A glutamine on a helix of the target, an ESAT-6-like protein, lies within reach of all three binding loops (CDRs) of our starting nanobody. Around it are a methionine, a leucine, small residues and charged side chains of both signs.

Target sequence: MGAPKIQADYDSLDQIAANFSKESDQTKQLLQRVKSCVDQLRNGGWIGKGAESFYKEMEEVVNPAMQRMMSALAEASSATKRVAEALRKAEEEGCALFS

Starting nanobody: QVQLQESGGGLVAAGGSLRLSCAASGNTLRYLNVGWYRQAPGKERELVASITFLDDTLYADSVKGRFTISRDNAKNTVYLAMASLKPEDTAVYYCAAGFTSSSRETLANPGAWDYWGQGTQVTVSS

Computed backbone of the complex, before any changes:
Amino acid sequence: MGAPKIQADYDSLDQIAANFSKESDQTKQLLQRVKSCVDQLRNGGWIGKGAESFYKEMEEVVNPAMQRMMSALAEASSATKRVAEALRKAEEEGCALFS
Amino acid sequence: QVQLQESGGGLVAAGGSLRLSCAASGNTLRYLNVGWYRQAPGKERELVASITFLDDTLYADSVKGRFTISRDNAKNTVYLAMASLKPEDTAVYYCAAGFTSSSRETLANPGAWDYWGQGTQVTVSS
């Protein structure tokens, strides 16, 4: 039967999209915790050439890379939802033809 | 992959208020840094305000206390609330978004932003 199997596929796609969104939010929360740790180092007086190099690496390389990953996971979630919606519309149109 | 569209500009009397909107499509702004720049005739484009993806805000000294940047992720929109407007605030205002570092030096650099809107004119009359 196509209809029950198609519905199960929608539920699976919805869960996959939710997982992508969850991983994106979890990555953001991780980066917030890392920022807090880096702020503690700064406030604790870790200064000098090595410390400034570390802070610069975090701000210019690591944080932007993490942002790109969060955005990519969000895009994957959105794309998965669009696929699920397209399949749902195709099923509705098919059902209308047989009604 | 992100398209930005500014709105809310116009003509306003000195002392008045405006709220600019930067609406995004193509992807969420939730994980992007967003900035507002302005460019007056004959001048270089300058950073007015920015908000990082972690909601840290930064303002140019010339607008601090008068302008407020905010983010509404549900509407995929960033706002610039402008109060106590002065004739020197007259400019084309641009929205920018990107995966830039959150340092003041980088956020002030127009070349560091990945996406730009087309701008909205704000004119403050005396």

Structures and binding effects here are computed, not measured, and may be mistaken. Numbering is sequential along each chain and follows no antibody scheme. Every change is in the binder, and each mutant is built on and compared with the baseline, the best design so far.

Problem: Binder Thr100, in CDR3, grazes target Pro64 and Gln67. Does T100E cost us anything in binding?

Solution: No, predicted binding improves, and T100E joins the baseline. Glu100 has no lasting contact with the target, so the contacts do not explain the gain.

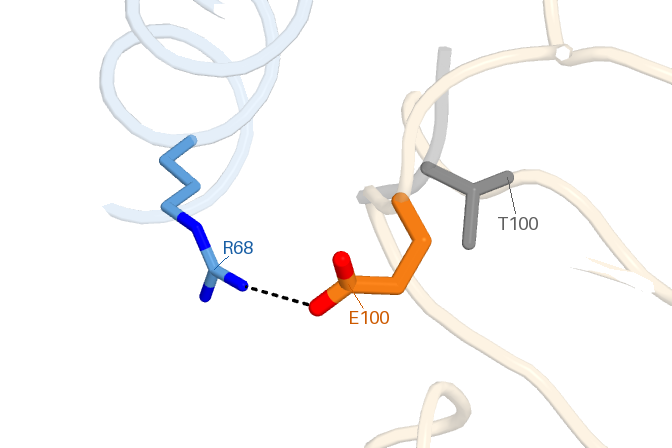
T100E is shown near target Arg68, with the old side chain gray, the new one orange and target residues blue. Only one of the repeated predictions is pictured each time, with dashes for its possible hydrogen bonds; the description keeps to bonds found in a majority of the models.

Problem: In CDR1, binder Tyr31 hydrogen-bonds to target Ser24 and lies against Ser24, Lys28, Met70, Ser71 and Ala74, while its backbone bonds to Gln67. Binder Glu100 has no regular partner. Describe the shift in predicted affinity from Y31F with E100L.

Solution: Predicted affinity falls sharply. Phe31 loses the target Ser24 bond and Ser71 contact, while Leu100 meets target Pro64 and bonds through its backbone to Gln67. The missing hydroxyl may contribute, but the two changes cannot be separated here.

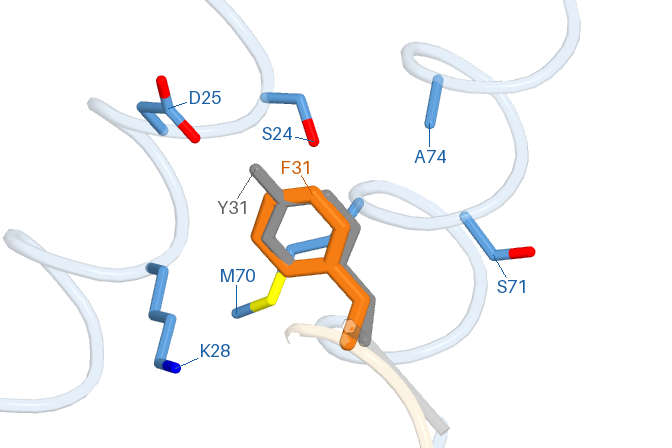
Y31F is shown with target Ser24, Asp25, Lys28, Met70, Ser71 and Ala74.

Problem: Binder Arg30, in CDR1, has no stable contact, Tyr31 bonds to target Ser24, and CDR3's Ser101 brushes target Glu59. Is binding enhanced by R30E, Y31F and S101G together?

Solution: No, predicted binding is diminished. Glu30 forms a salt bridge with target Lys28 but sits near the like-charged Asp25, and Gly101 makes only faint contact. Repulsion and the lost bond to target Ser24 may offset the new bridge.

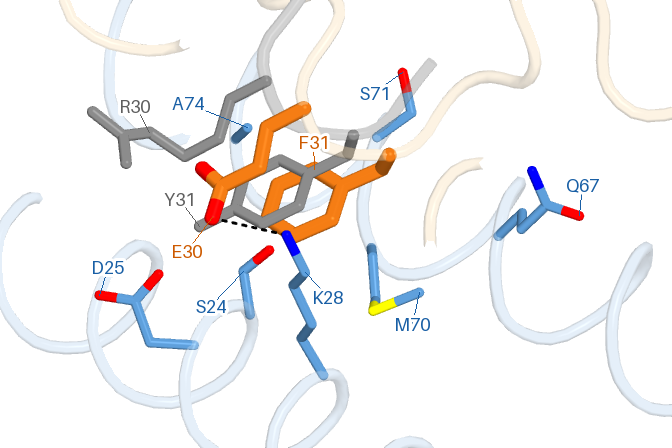
Y31F and R30E are shown near target Ser24, Asp25, Lys28 and Met70.

Problem: Binder Tyr31 offers the target both a ring for packing and a hydrogen bond to Ser24. Evaluate Y31F alone against the baseline.

Solution: It is predicted to underperform. Phe31 keeps the packing and the backbone bond but loses the bond to target Ser24, suggesting that the hydroxyl is useful in this baseline.

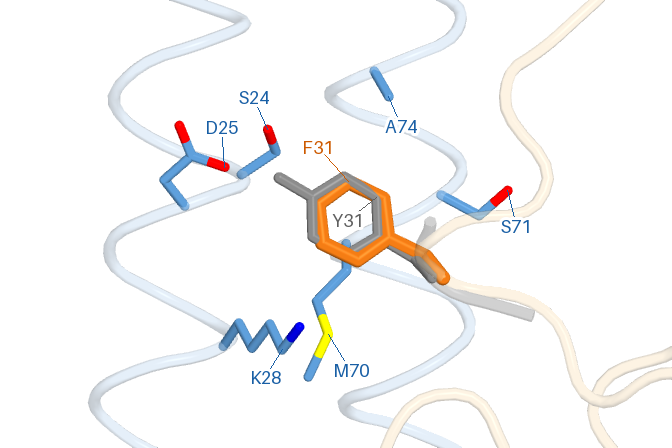
Y31F is shown beside target Ser24, Lys28, Met70, Ser71 and Ala74.

Problem: Binder Asp114, in CDR3, forms a salt bridge with target Arg68, and binder Tyr31 bonds to target Ser24. Does Y31F with D114E do anything to binding at all?

Solution: Yes, it greatly weakens predicted binding. Glu114 keeps the bridge, but Phe31 loses touch with target Ser24 and Lys28. The reduced ring contact may be why the drop exceeds that of Y31F alone.

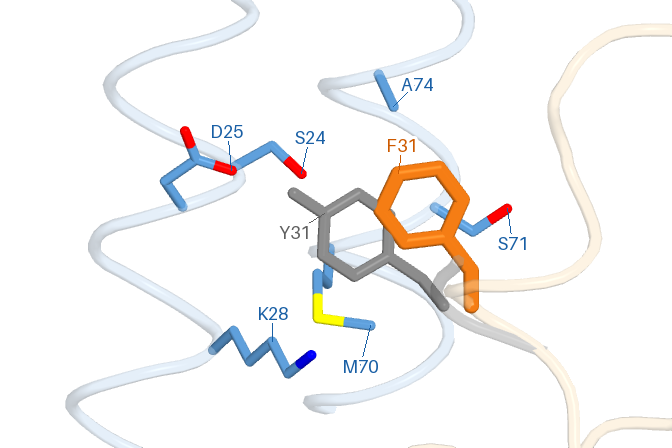
Y31F is shown with target Ser24, Lys28, Met70 and Ala74.

Problem: Binder Asn33, in CDR1, hydrogen-bonds to target Gln67. Does N33L cost us any binding?

Solution: Yes, much predicted binding is lost, and the nanobody can no longer be placed reliably on the target. Leucine is close to asparagine in size, but its side chain cannot hydrogen-bond, so target Gln67 probably needs a polar partner here.

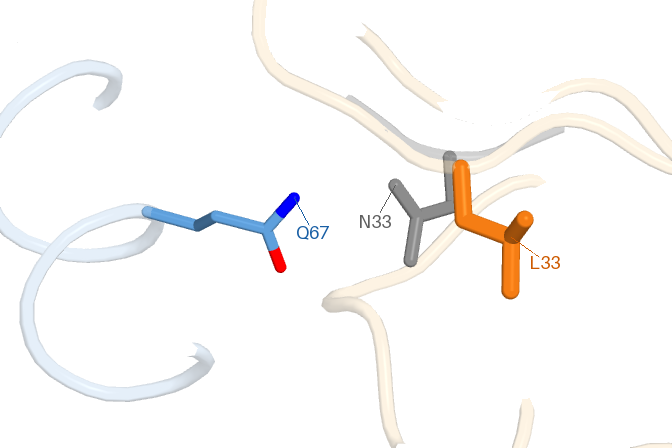
N33L is shown with target Gln67.

Problem: In CDR1, binder Arg30 lacks a regular partner and Leu32 only skims target Gln67 and Ser71. Describe what R30E with L32F does to predicted affinity.

Solution: It holds about steady, and the baseline stays. Glu30 finds no lasting contact and Phe32 skims the same residues, which is consistent with neither doing much in this mutant.

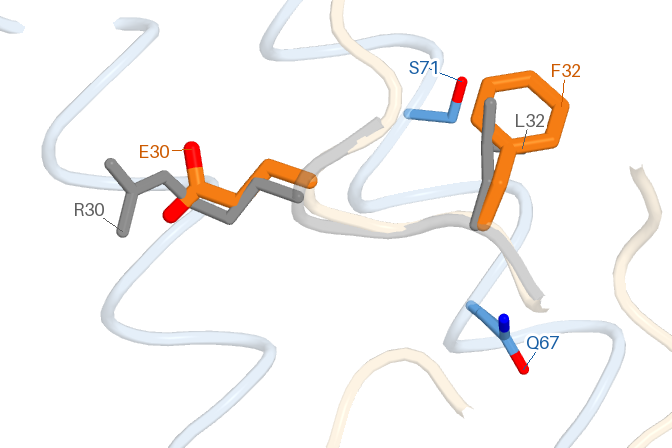
L32F and R30E are shown with target Gln67 and Ser71.

Problem: Binder Phe53, in CDR2, rests against target Lys28, Leu31, Gln67 and Met70. Binder Asn33 bonds to that glutamine, and CDR3's Gly111 has no stable contact. Is binding enhanced by N33T, F53V and G111K?

Solution: No, predicted binding is greatly diminished. Thr33 keeps the hydrogen bond and Lys111 finds no partner, while Val53 reaches only target Gln67 and Met70. Binder Asn27 also loses its hold on target Ser71 and Glu75. Valine may be too small to replace the ring, though its effect is not isolated.

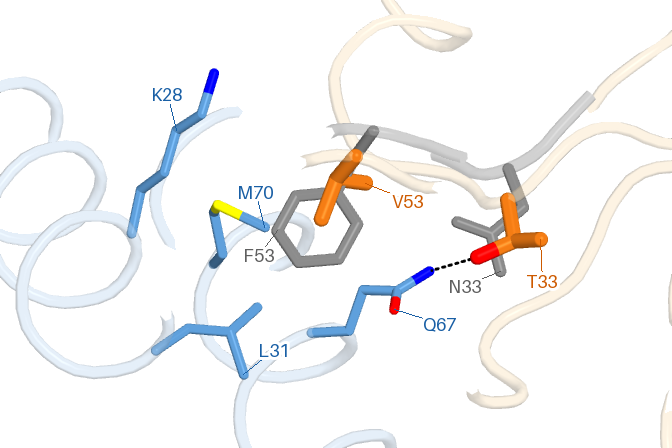
F53V and N33T are shown with target Lys28, Leu31, Gln67 and Met70.

Problem: In CDR1, binder Gly26 grazes target Arg82, while binder Asn27 bonds to target Ser71 and leans on Glu75. Binder Phe53 covers the patch around target Leu31 and Met70. Evaluate G26L, N27Y and F53L against the baseline.

Solution: The mutant is predicted to underperform badly, with no dependable bound structure from which to read contacts. Added bulk in CDR1 and loss of the CDR2 ring are both plausible causes.

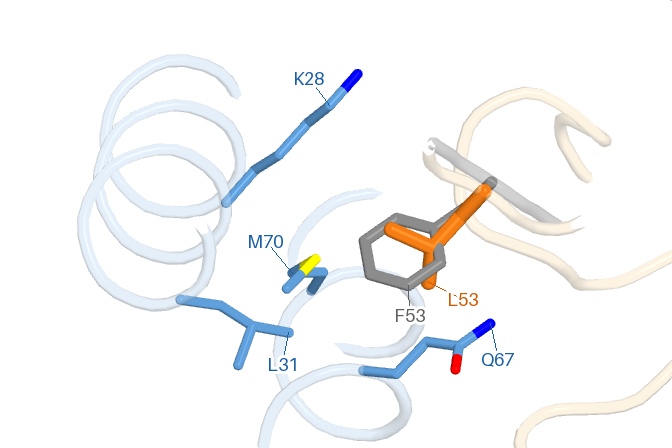
F53L is laid onto the baseline's pose beside target Lys28, Leu31, Gln67 and Met70.

Problem: Binder Leu54, in CDR2, lies against target Lys28, Gln32 and Lys35. Binder Asn27 meets target Ser71 and Glu75, and binder Phe53 covers its patch. Do N27E, F53Y and L54R together affect binding at all?

Solution: Yes, they severely weaken predicted binding and leave the docking uncertain. Repulsion is a possible reason, since the baseline's geometry would put Glu27 near target Glu75 and Arg54 near two target lysines.

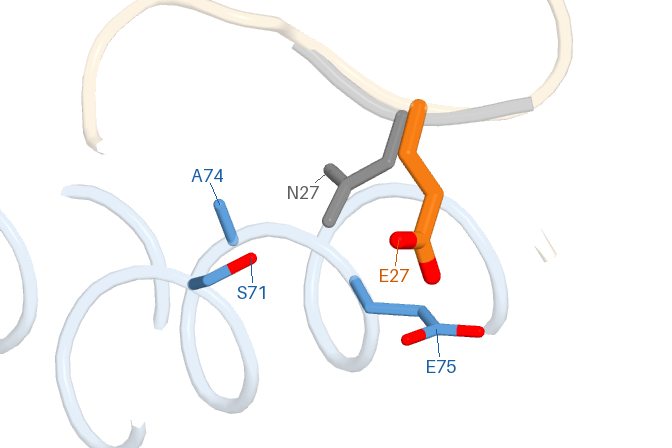
N27E is laid onto the baseline's pose beside target Ser71, Ala74 and Glu75.

Problem: Binder Phe99, in CDR3, sits against target Gln67, Arg68 and Ser71. Does F99W cost us anything?

Solution: Yes, the predicted loss of binding is large. Trp99 touches the same three residues, but target Ser71 loses its backbone bond to binder Asn27 and its contact with binder Tyr31. The larger ring may push CDR1 out of position.

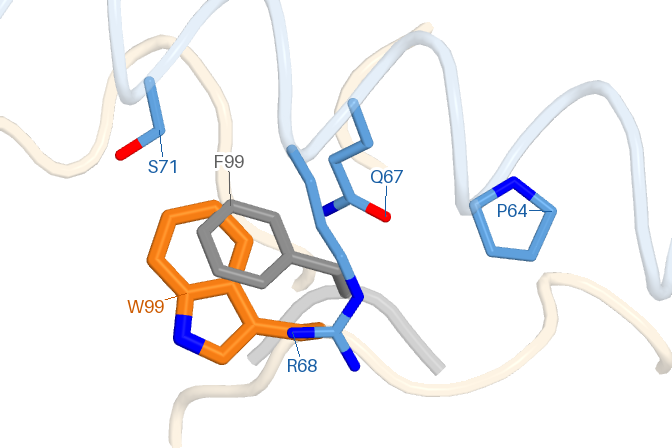
F99W is shown with target Pro64, Gln67, Arg68 and Ser71.

Problem: Binder Thr28, in CDR1, brushes target Ala74, binder Phe53 spans target Lys28, Leu31, Gln67 and Met70, and binder Asp114 pairs with target Arg68. Describe the effect of T28N, F53V and D114E on predicted affinity.

Solution: It falls steeply. Glu114 keeps the bridge, Asn28 has no stable contact, and Val53 retains only target Gln67. As in the earlier F53V mutant, binder Asn27 lets go, hinting that the ring at 53 helps seat CDR1 too.

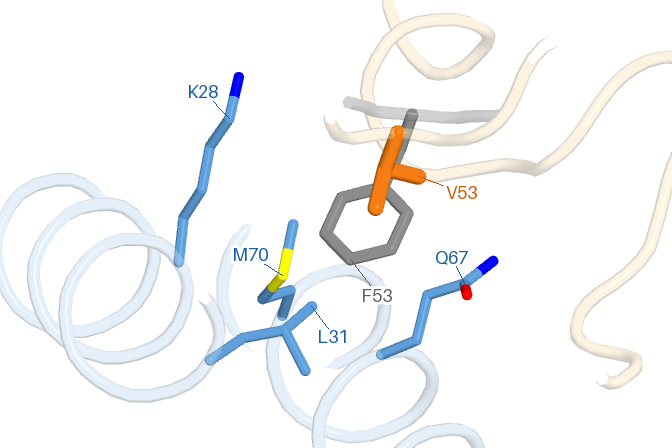
F53V is shown with target Lys28, Leu31, Gln67 and Met70.

Problem: Binder Thr52 in CDR2 and Glu105 in CDR3 have no regular partners, while Asp114 pairs with target Arg68. Is binding enhanced by T52D, E105A and D114E?

Solution: No, predicted binding is essentially unaltered, and the changes are not kept. Asp52 and Ala105 remain unengaged and Glu114 preserves the bridge, so either acid seems acceptable at 114 in this setting.

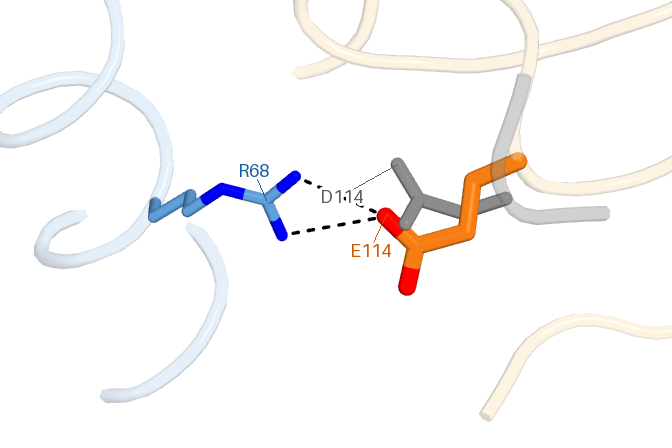
D114E is shown with target Arg68.

Problem: Binder Leu54 touches target Lys28, Gln32 and Lys35. Binder Glu100 is unengaged, and Ser101 grazes target Glu59. Evaluate L54F, E100L and S101G against the baseline.

Solution: The mutant is predicted to outperform it, and all three changes carry forward. Phe54 lies against target Leu31, Gln32 and Lys35, while Leu100 and Gly101 touch the target only lightly. Binder Asp56 regains a salt bridge with target Lys35, and the backbones of binder Ser102 and Ser103 now bond to target Glu60. The ring may suit the nonpolar surface, and glycine's flexibility may let CDR3 approach. No change earns sole credit, and both CDR3 changes also appeared in weaker-ranked mutants.

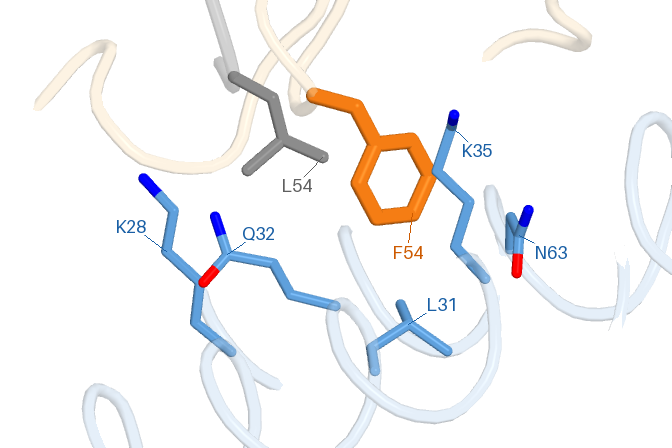
L54F is shown with target Lys28, Leu31, Gln32, Lys35 and Asn63.

Problem: In this baseline, binder Arg30 forms a salt bridge with target Asp25, and binder Tyr31 hydrogen-bonds to target Ser24 and Asp25. Does R30E with Y31F do anything to binding?

Solution: Yes, it strengthens predicted binding, and both changes enter the baseline. Glu30 pairs with target Lys28, while Phe31 rests on target Met70, Ser71 and Ala74 and keeps its backbone bond to Gln67. Binder Asn27 loses its bonds to target Ser71. The new bridge may compensate for the lost bonds, but it also formed when these changes fared worse alongside S101G. The difference in sequence is binder Phe54 and Leu100, so the benefit appears to depend on that background.

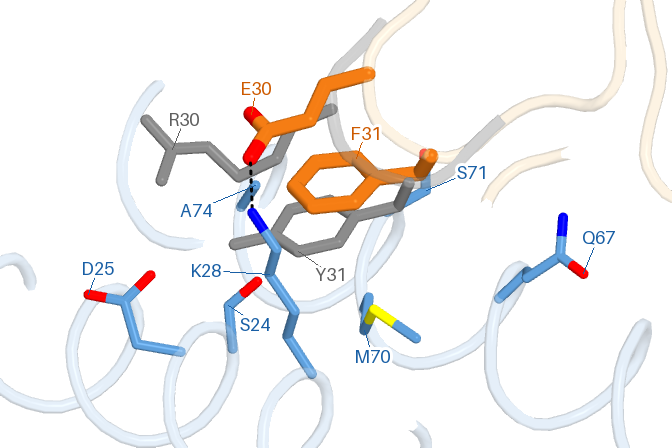
Y31F and R30E are shown with target Asp25, Lys28, Gln67, Met70, Ser71 and Ala74.

Problem: Binder Phe31 rests on target Met70, Ser71 and Ala74, and binder Asp114 now only grazes target Arg68. Does F31E with D114E cost us any binding?

Solution: Yes, predicted binding drops. Glu31 gains a hydrogen bond to target Ser71 but loses Ala74, and Glu114 restores the bridge to target Arg68. A charge probably suits the largely nonpolar surface under position 31 less well than a ring.

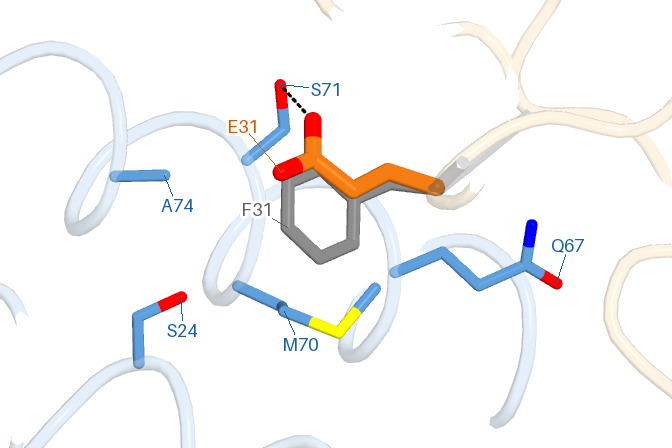
F31E is shown with target Ser24, Gln67, Met70, Ser71 and Ala74.

Problem: Binder Asn33 bonds to target Gln67, binder Phe53 covers its usual patch, and binder Phe54 now meets target Leu31, Lys35 and Asn63. Describe how predicted affinity responds to N33T, F53T and F54I.

Solution: It falls. Thr33 scarcely reaches target Gln67. Thr53 gains a backbone bond to target Lys28 but leaves Leu31 and Met70, while Ile54 contacts target Lys28, Leu31, Gln32 and Lys35. Binder Glu30 loses its salt bridge. Thinner packing at 53 and lost polar contacts may both contribute.

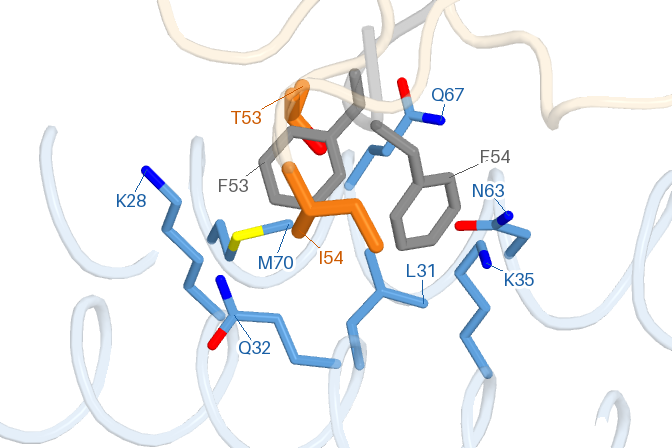
F54I and F53T are shown with target Lys28, Leu31, Lys35, Gln67 and Met70.

Problem: Binder Phe31 lies on target Met70, Ser71 and Ala74, and binder Phe54 on target Leu31, Lys35 and Asn63. Is binding enhanced by F31W with F54V?

Solution: No, predicted binding is much diminished. Trp31 bonds to target Ser24 and extends to Thr27 and Lys28 but leaves Ala74, while Val54 keeps only target Lys35. Binder Phe53 loses target Lys28 and Met70. Tryptophan may crowd that ring, or valine may leave CDR2 poorly supported.

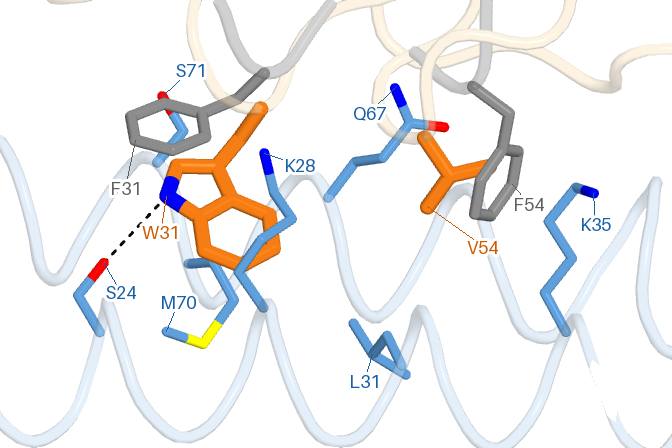
F31W and F54V are shown with target Ser24, Lys28, Leu31, Lys35 and Met70.

The best design overall carries R30E, Y31F, L54F, T100L and S101G. It is predicted to bind far better than the start, and its interface is modelled with confidence.

Final sequence: QVQLQESGGGLVAAGGSLRLSCAASGNTLEFLNVGWYRQAPGKERELVASITFFDDTLYADSVKGRFTISRDNAKNTVYLAMASLKPEDTAVYYCAAGFLGSSRETLANPGAWDYWGQGTQVTVSS

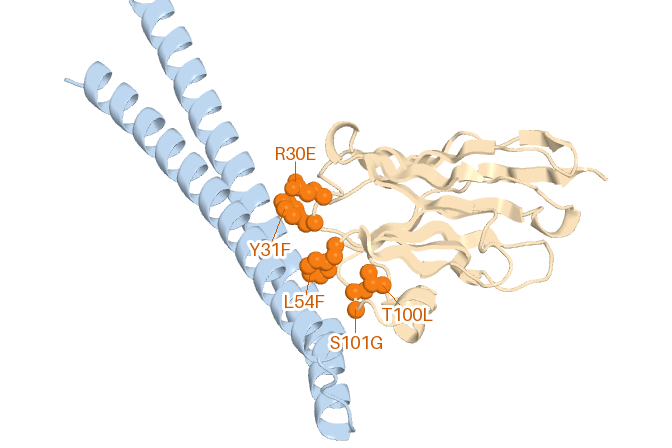
The final complex is shown with the target pale blue, the binder pale orange and side chains that differ from the start as orange spheres.

For this target, the predictions favor surrounding its Gln67 with hydrogen bonds from binder Asn33 and the backbone at 31, and with packing from binder Phe53 and Phe99. Phenylalanines at binder 31 and 54 extend the cover over target Met70, Ala74 and Leu31, although the choice between tyrosine and phenylalanine at 31 depends on the rest of the binder.

Around that core, they favor complementary polar groups: binder Glu30 and Asp56 opposite target Lys28 and Lys35, a neutral binder Asn27 beside target Glu75, and a CDR3 that brings Ser102, Ser103 and Thr106 to target Glu60. They disfavor leucine at 33 and tryptophan at 99. Less directly, since these changes came in combinations, they also argue against shrinking 53, putting glutamate or a bulkier ring at 27 or 31, and using valine or arginine at 54.